# Designing a minibinder against a Phlebiopsis gigantea CENP-V/GFA domain protein

The target is a CENP-V/GFA domain-containing protein from Phlebiopsis gigantea.

Target sequence: MASTQDPETKTYAGGCHCGRFRFTYPHAPFDDGQHDVCSCNCSICSKQGILWIYVPEDRFGFTRGGFDKLTSYNFNKKVISHYFCSTCGVACACIAGPMNVVAVNVRTLEGVELGNLKLKPFDGKSLP

Starting binder: SEEFEREYRAVFLRHYRANAGRFAAFFDEIGASPEEIRLYMRLPFHIIDSVARDEVYRRRAAAQ

Computed backbone of the complex, before any changes:
């Protein structure tokens, strides 16, 4: 019974530190310990301490700024595009190849209880 | 549950099909070898798995 209770949908809001970029998206609550939050071990994710949640592109929306204003950093034959604010340095989002999915840096989201997250490792270090 | 797994597979396949042509075109564009494709595909499969599980979870929550 308790394990079959589905969580309510939330609308998460976040952005960079300086306010140039703000965004929202709906998602099942992932800070209640019931959803996996990705912990990638690749060098850039490790250096930045990034935690990922994945959102279909059509559910993710900027309320201020956009991908065209974020600064991109690409490596590994351009498979992964990391987007950060050039003003305050906050890593906001990542696009993985041609996918219609946004990887959102959980640390940019307001009201998230980081201590309650259920982390799922991803071996990004072994990607070519 | 069996119903969860069936729904999950349907959602996963929908996301995969929506991106499949883009995967092929992208790998051709960057000149990826078959080995590189195999290794790179771990990432989109991981992502689609995550998105599909969230979508099914949310649908079941809305049904209650």
């Amino acid at each position: 019974m308790a394990s079959t209770q589905d969580p309510e949908t939330k609308t998460y809001a976040g952005g960079c530190h300086c306010g140039r970029f703000r965004f929202t998206y709906p998602h099942a609550p992932f800070d209640d310990g019931q959803h996996d939050v990705c912990s990638c071990n690749c060098s850039i994710c490790s250096k930045q301490g990034i935690l990922w949640i994945y959102v279909p592109e059509d559910r993710f929306g900027f309320t201020r700024g956009g991908f065209d204003k974020l600064t991109s950093y690409n490596f590994n034959k351009k498979v992964i595009s990391h987007y950060f604010c050039s003003t305050c340095g906050v890593a906001c989002a990542c696009i993985a190849g041609p996918m219609n999915v946004v990887a959102v840096n959980v640390r940019t989201l307001e009201g998230v209880e980081l201590g309650n997250l259920k982390l799922k490792p991803f071996d990004g270090k072994s990607l070519p | 549950s069996e119903e969860f797994e069936r729904e999950y597979r349907a959602v996963f396949l929908r996301h995969y099909r929506a991106n499949a042509g883009r995967f092929a075109a992208f790998f051709d564009e960057i000149g990826a070898s078959p080995e590189e494709i195999r290794l790179y595909m771990r990432l989109p499969f991981h992502i689609i798995d995550s998105v599909a599980r969230d979508e099914v979870y949310r649908r079941r929550a809305a049904a209650q």

Every structure and binding effect described here is a computed prediction, not a measurement.

## 1. L39Q+D54Q

On the binder's second helix, L39 rests against target P128, while D54 touches target H27 and hydrogen-bonds to the A28 backbone. The prediction is that L39Q+D54Q leaves binding about as it is, so the starting design remains the running best. Q39 still reaches P128, and Q54 bonds to H27 instead of A28, plausibly an even trade.

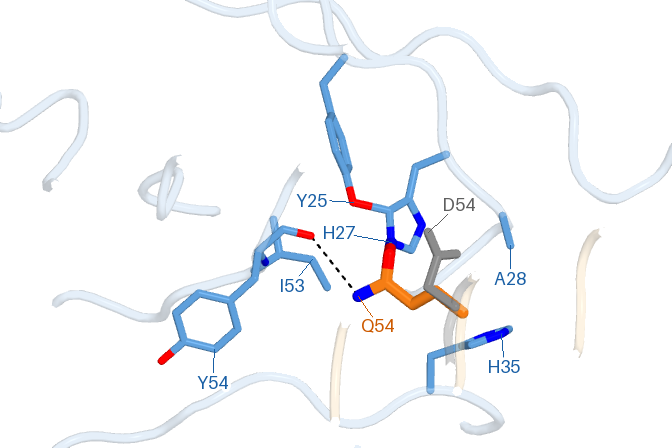
D54Q near target H27 and A28, with the old side chain gray, the new one orange and target residues blue. Throughout, dashed lines are the polar contacts of just the one model drawn; the text follows the consensus of the predictions, so the two can differ.

## 2. L43E+H46T

Binder L43 sits among target I80, A96, F122 and L127. Binder H46 meets target C38, Y54 and F122, hydrogen-bonding to Y54. In the model, this change seems to hurt. Both new side chains retain only F122. A carboxylate probably suits the greasy patch poorly, and threonine is short, though their effects can't be separated.

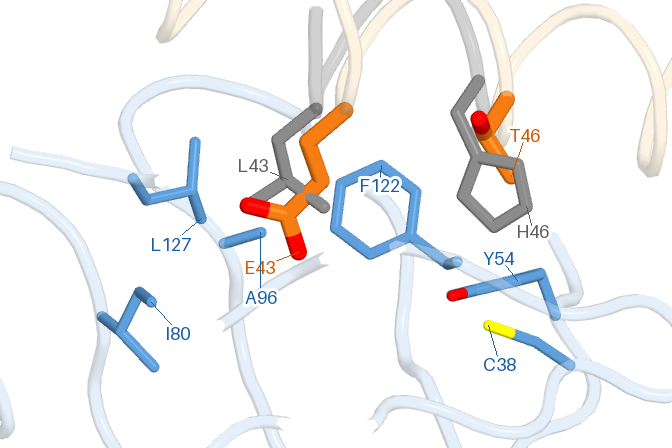
L43E+H46T amid target Y54, I80, F122 and L127.

## 3. L43N+P44Y+I47R+Y57N

Besides L43, this mutant replaces binder P44 (on target M99), I47 (on target Y54, M99 and V101) and Y57 (on target H35). It is predicted to bind less favorably than the running best. N43 leaves its patch for M99, Y44 touches only M99, R47 loses V101 and N57 disengages. Polar groups at the hydrophobic 43 and 47 sites are a likely cost.

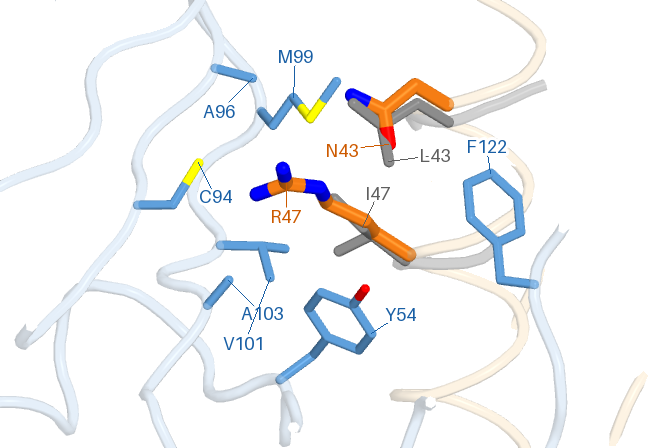
I47R+L43N near target Y54, M99, V101 and F122.

## 4. F26Y+R42A+H46P+Q64M

Binder F26, on the first helix, covers target V79, G97 and P98. Binder R42 hydrogen-bonds to target D123 and S126, H46 bonds to target Y54, and terminal Q64 grazes target T4. Predicted affinity stays roughly unchanged, and nothing carries forward. Y26 adds a bond to the target K78 backbone, while A42 and P46 lose their bonds and M64 makes no lasting contact. Either those bonds matter little or gains elsewhere offset them.

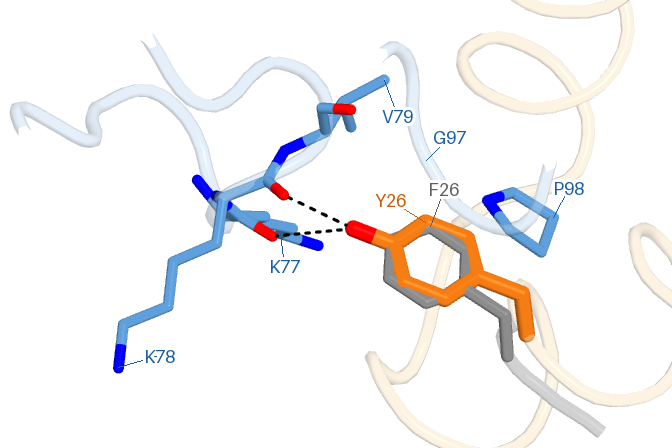
F26Y beside target K78, V79, G97 and P98.

## 5. V11A+P44Y

Binder V11 has no persistent target contact, and P44 touches only target M99. Under V11A+P44Y, the interface is predicted to become much stronger, making this the new running best.

A11 stays out of contact, but Y44 lies along target G97, P98 and M99 and hydrogen-bonds to the G97 backbone. That makes tyrosine the likelier contributor, although V11A could act indirectly. The same tyrosine lacks this bond in mutant 3, so its surroundings appear to matter.

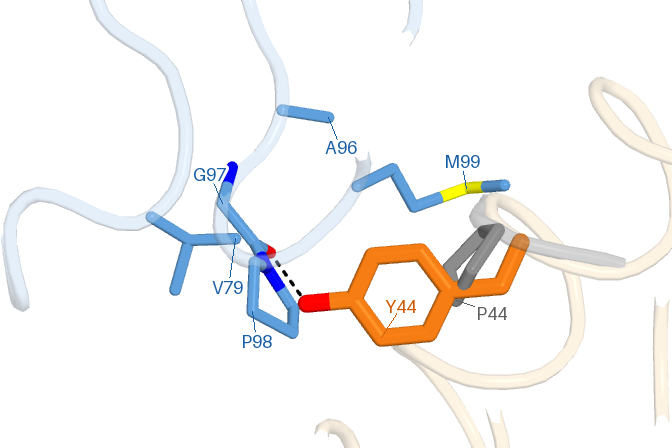
P44Y alongside target G97, P98 and M99.

## 6. I30E+Y44F+Y57F+R58T

Binder I30 touches target K77, and Y44 holds target G97 through M99. Binder Y57 now meets target A28, P29 and Q34, and R58 meets target H27 and A28. This variant is expected to fall short of the running best. F44 keeps only M99, suggesting that the hydroxyl helps seat the ring. However, E30 and T58 also make only glancing contacts and F57 moves to target H35, so the cost may be shared.

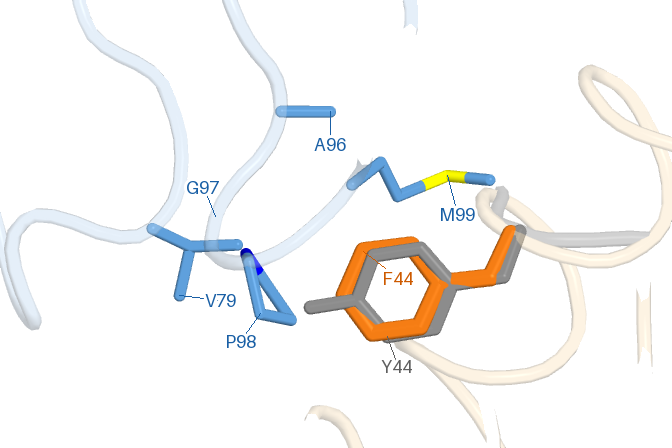
Y44F near target G97, P98 and M99.

## 7. F23Q+F26A

Binder F23 covers target P98 and M99, next to F26 on target V79, G97 and P98. F23Q+F26A is predicted to weaken binding. Q23 keeps its partners, but A26 reaches only P98, and binder Y44 loses G97. The two rings probably both cover this nonpolar surface and brace the tyrosine.

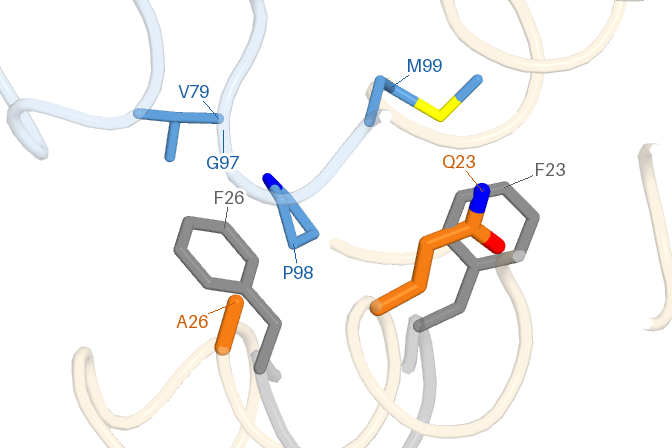
F26A+F23Q over target V79, G97, P98 and M99.

## 8. H46Y+I47F+R58N+A62V

Binder H46 and I47 flank target Y54, R58 lies against target H27 and A28, and A62 touches target P7. The modelled change seems to hurt badly. Y46 bonds to the target K120 backbone instead of Y54, F47 adds target A96, N58 bonds to A28 and V62 brushes target T9. Meanwhile, binder Y44 and S50 lose their bonds to target G97 and H35. The bulkier rings may disturb their neighbors, or losing R58 may be the cost.

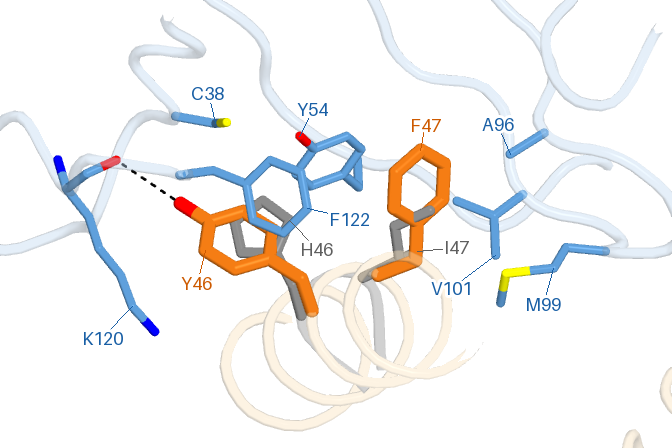
H46Y+I47F around target Y54, M99, K120 and F122.

## 9. R22K+F23V

Binder R22 touches target P98 and hydrogen-bonds to its backbone, while F23 spans target P98 and M99. This variant is computed to bind about as favorably as the running best and is not kept. Both replacements simply touch P98, and binder Y44 trades G97 and P98 for target A96. The contacts don't explain the tie, but evidently the G97 bond isn't always essential.

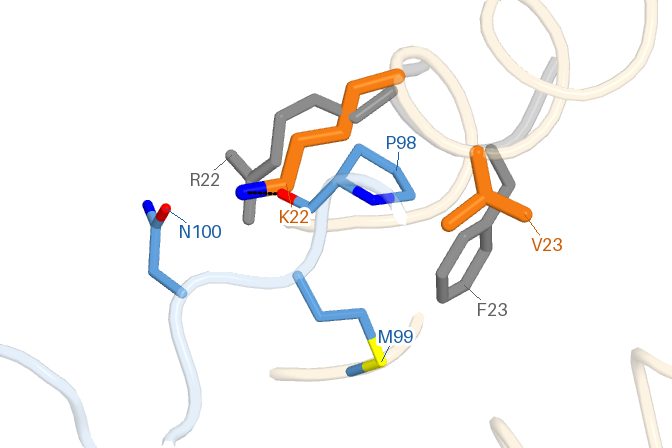
R22K+F23V near target P98, M99 and N100.

## 10. N19G+F23V

F23V returns, this time with a mutation at binder N19, which only skims target M99. Here the pair lowers predicted affinity. G19 makes no lasting contact, V23 keeps only P98, and binder Y44 again loses G97 and P98. Comparison with mutant 9 points toward glycine, which may loosen the first helix, though K22 could have compensated there.

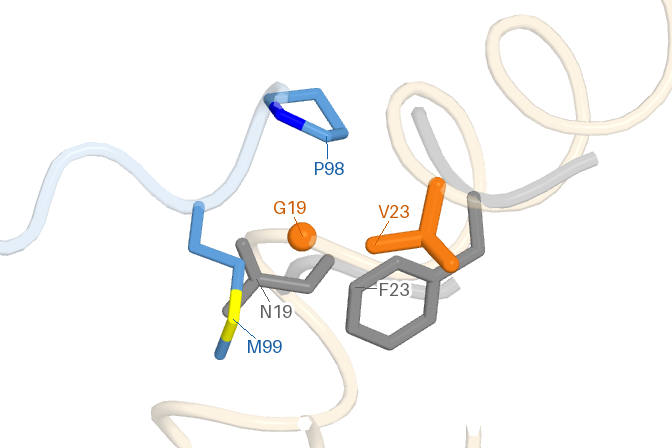
F23V+N19G beside target P98 and M99.

## 11. R53E+D54E

Binder R53 lightly contacts target H35, and D54 engages target H27 and the A28 backbone. Under R53E+D54E, the computed interface becomes neither clearly stronger nor weaker, so the running best stands. E54 preserves the backbone bond, E53 sits near the like-charged target D36, and binder S50 loses its H35 bond. This polar stretch appears forgiving.

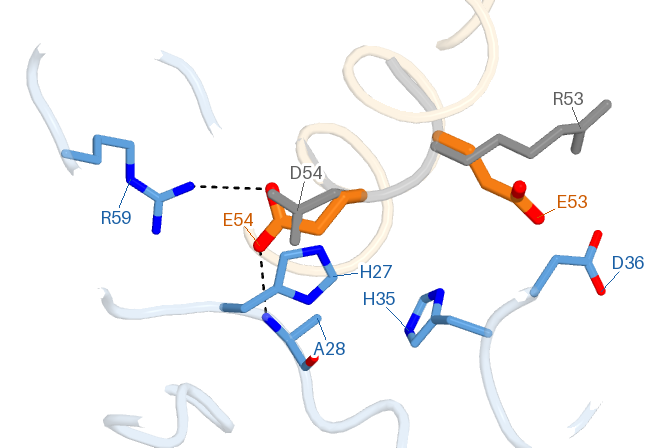
D54E+R53E near target H27, A28, H35 and D36.

## 12. S1G+Y44M+S50Q+A61R

Binder S1 makes no lasting contact, Y44 holds target G97 through M99, S50 bonds to target H35 and touches Y54, and A61 meets target E8. The variant is expected to bind less well than the running best. M44 retains only M99, and Q50 loses the H35 bond. R61 forms salt bridges with target E8 and D32, apparently too little to repay those losses.

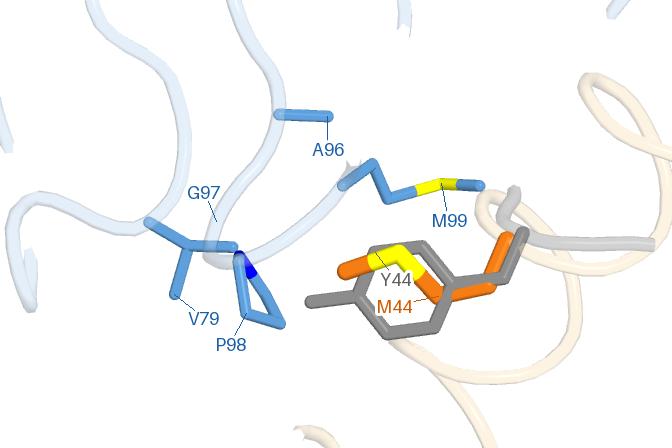
Y44M near target G97, P98 and M99.

## 13. R22K+A32F+E36P+Y57R

Binder R22 bonds to target P98, and A32, in the loop between the helices, makes no lasting contact. Binder E36 pairs with target K77 and touches P128, while Y57 rests on target A28, P29 and Q34. The prediction is stronger binding, and all four mutations enter the running best.

R57 forms a salt bridge with target D32 and bonds to the P29 backbone. F32 covers target K77 and V79, while K22 and P36 keep contact but give up their polar interactions. Charge pairing and added nonpolar cover could both contribute.

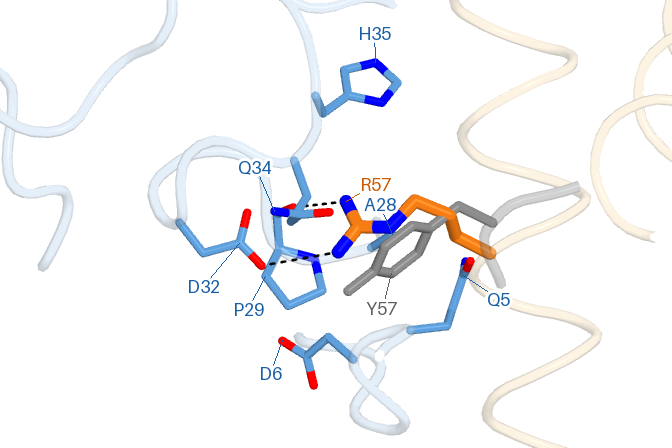
Y57R near target A28, P29, D32 and Q34.

## 14. L39V+R58L

Binder L39 touches target P128. Binder R58 stretches across target T9, H27, A28 and R59, despite sharing the last one's charge. In the model, this change seems to hurt severely. V39 adds target L127, but L58 keeps only A28, and binder S50 and D54 lose bonds to target H35 and A28. Arginine's reach probably outweighs the charge repulsion.

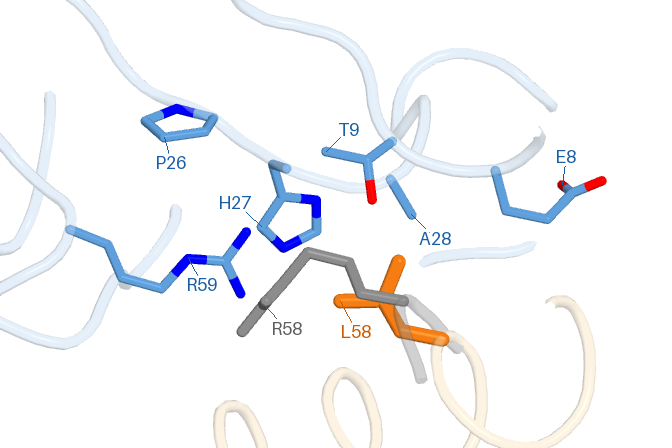
R58L near target T9, H27, A28 and R59.

## 15. N19L+R60L

Binder N19 just brushes target M99, and R60 has no persistent contact. This variant is predicted to bind far less favorably than the running best. No reliable bound arrangement emerges, and the old contacts don't explain why. Extra exposed hydrophobic surface is one possible cause.

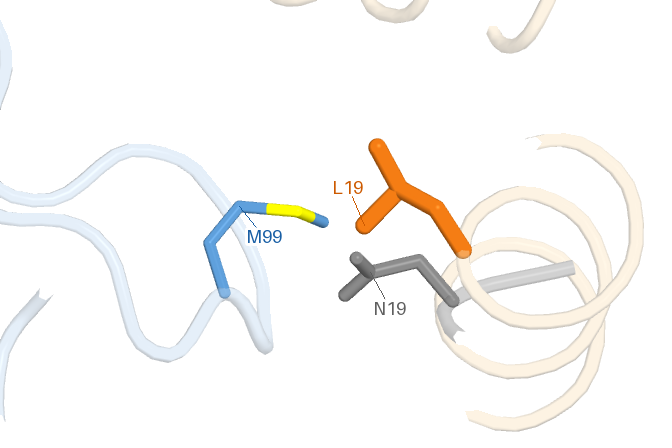
N19L beside target M99.

## 16. F23V+Y40F+L43R+R53K

Binder F23 covers target P98 and M99, and Y40 meets target V79, L127 and P128, bonding to the P128 backbone. Binder L43 now touches only target F122, and R53 skims target H35. Together, these mutations sharply lower predicted affinity. The model cannot place the binder with confidence. A charge at 43 is suspect given mutants 2 and 3, as is losing Y40's hydroxyl.

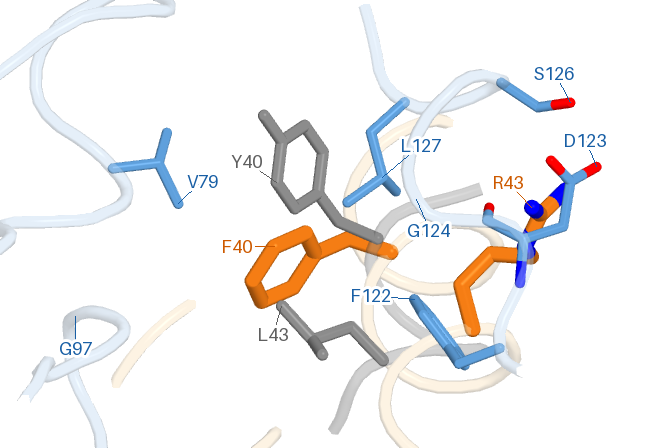
Y40F+L43R, overlaid on the earlier design's pose, near target V79, F122 and L127.

## 17. A24R+F32S+P36E+R59E

Binder A24 and R59 make no lasting contact, F32 covers target K77 and V79, and P36 touches target P128. The interface is predicted to stay about as strong, and the running best is unchanged. R24 and E59 remain unengaged, S32 only grazes K77, and E36 restores the K77 salt bridge. With F32 and P36 replaceable together, R57 looks the likelier source of mutant 13's gain.

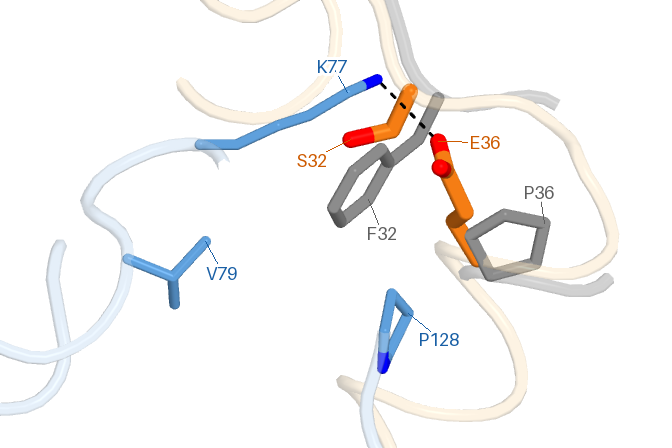
P36E+F32S near target K77, V79 and P128.

## 18. S1Y+Y44N

Binder S1 sits clear of the target, while Y44 lies along target G97 through M99. This variant is expected to fall far short of the running best. Y1 stays unengaged, N44 keeps only M99, and the binder shifts, losing contacts from F32, P36 and Y40. Asparagine can hydrogen-bond but probably lacks the reach and ring surface this site favors.

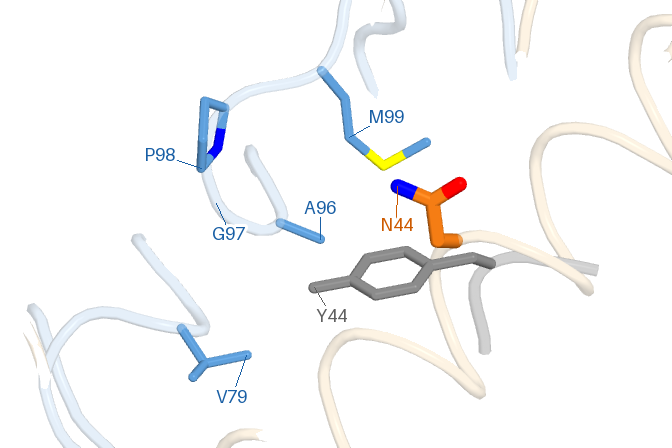
Y44N near target G97, P98 and M99.

## What this target wants from a binder

The best design is mutant 13, carrying V11A+R22K+A32F+E36P+P44Y+Y57R, and is predicted to bind far better than the start.

Final binder: SEEFEREYRAAFLRHYRANAGKFAAFFDEIGFSPEPIRLYMRLYFHIIDSVARDEVRRRRAAAQ

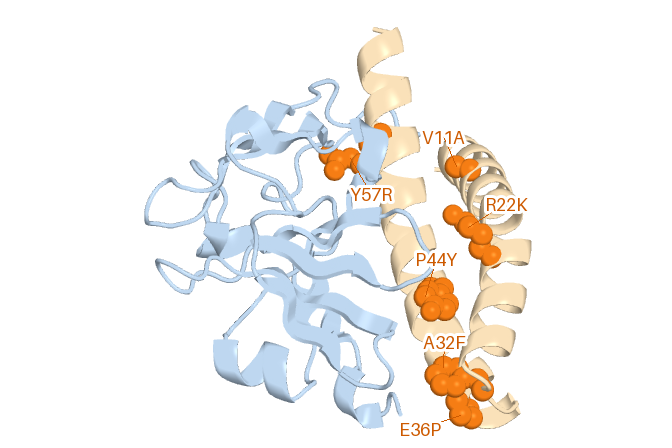
The final complex, with the target pale blue, the binder pale orange and side chains that differ from the start as orange spheres.

The predictions favor tyrosine at binder 44, lying along target G97 through M99, with aromatic support from binder 26 and, less strictly, 23. They also favor aliphatic side chains at binder 43 and 47, facing target F122, Y54 and V101. Nearby, the best design keeps Y40 against target L127 and P128, and H46 against target Y54.

Further along the second helix, the preference turns polar: arginine at binder 57 to pair with target D32, arginine at 58 to span target H27 and A28, and an acid or amide at 54. Binder 22, 32, 36 and 53 appear more flexible.

Avoid polar or charged residues at binder 43 and 47, added bulk at 46 and 47 together, and replacing Y44 or R58. Treat N19 cautiously despite its slight contact. Since every mutant combines mutations, these single-position preferences remain inferences.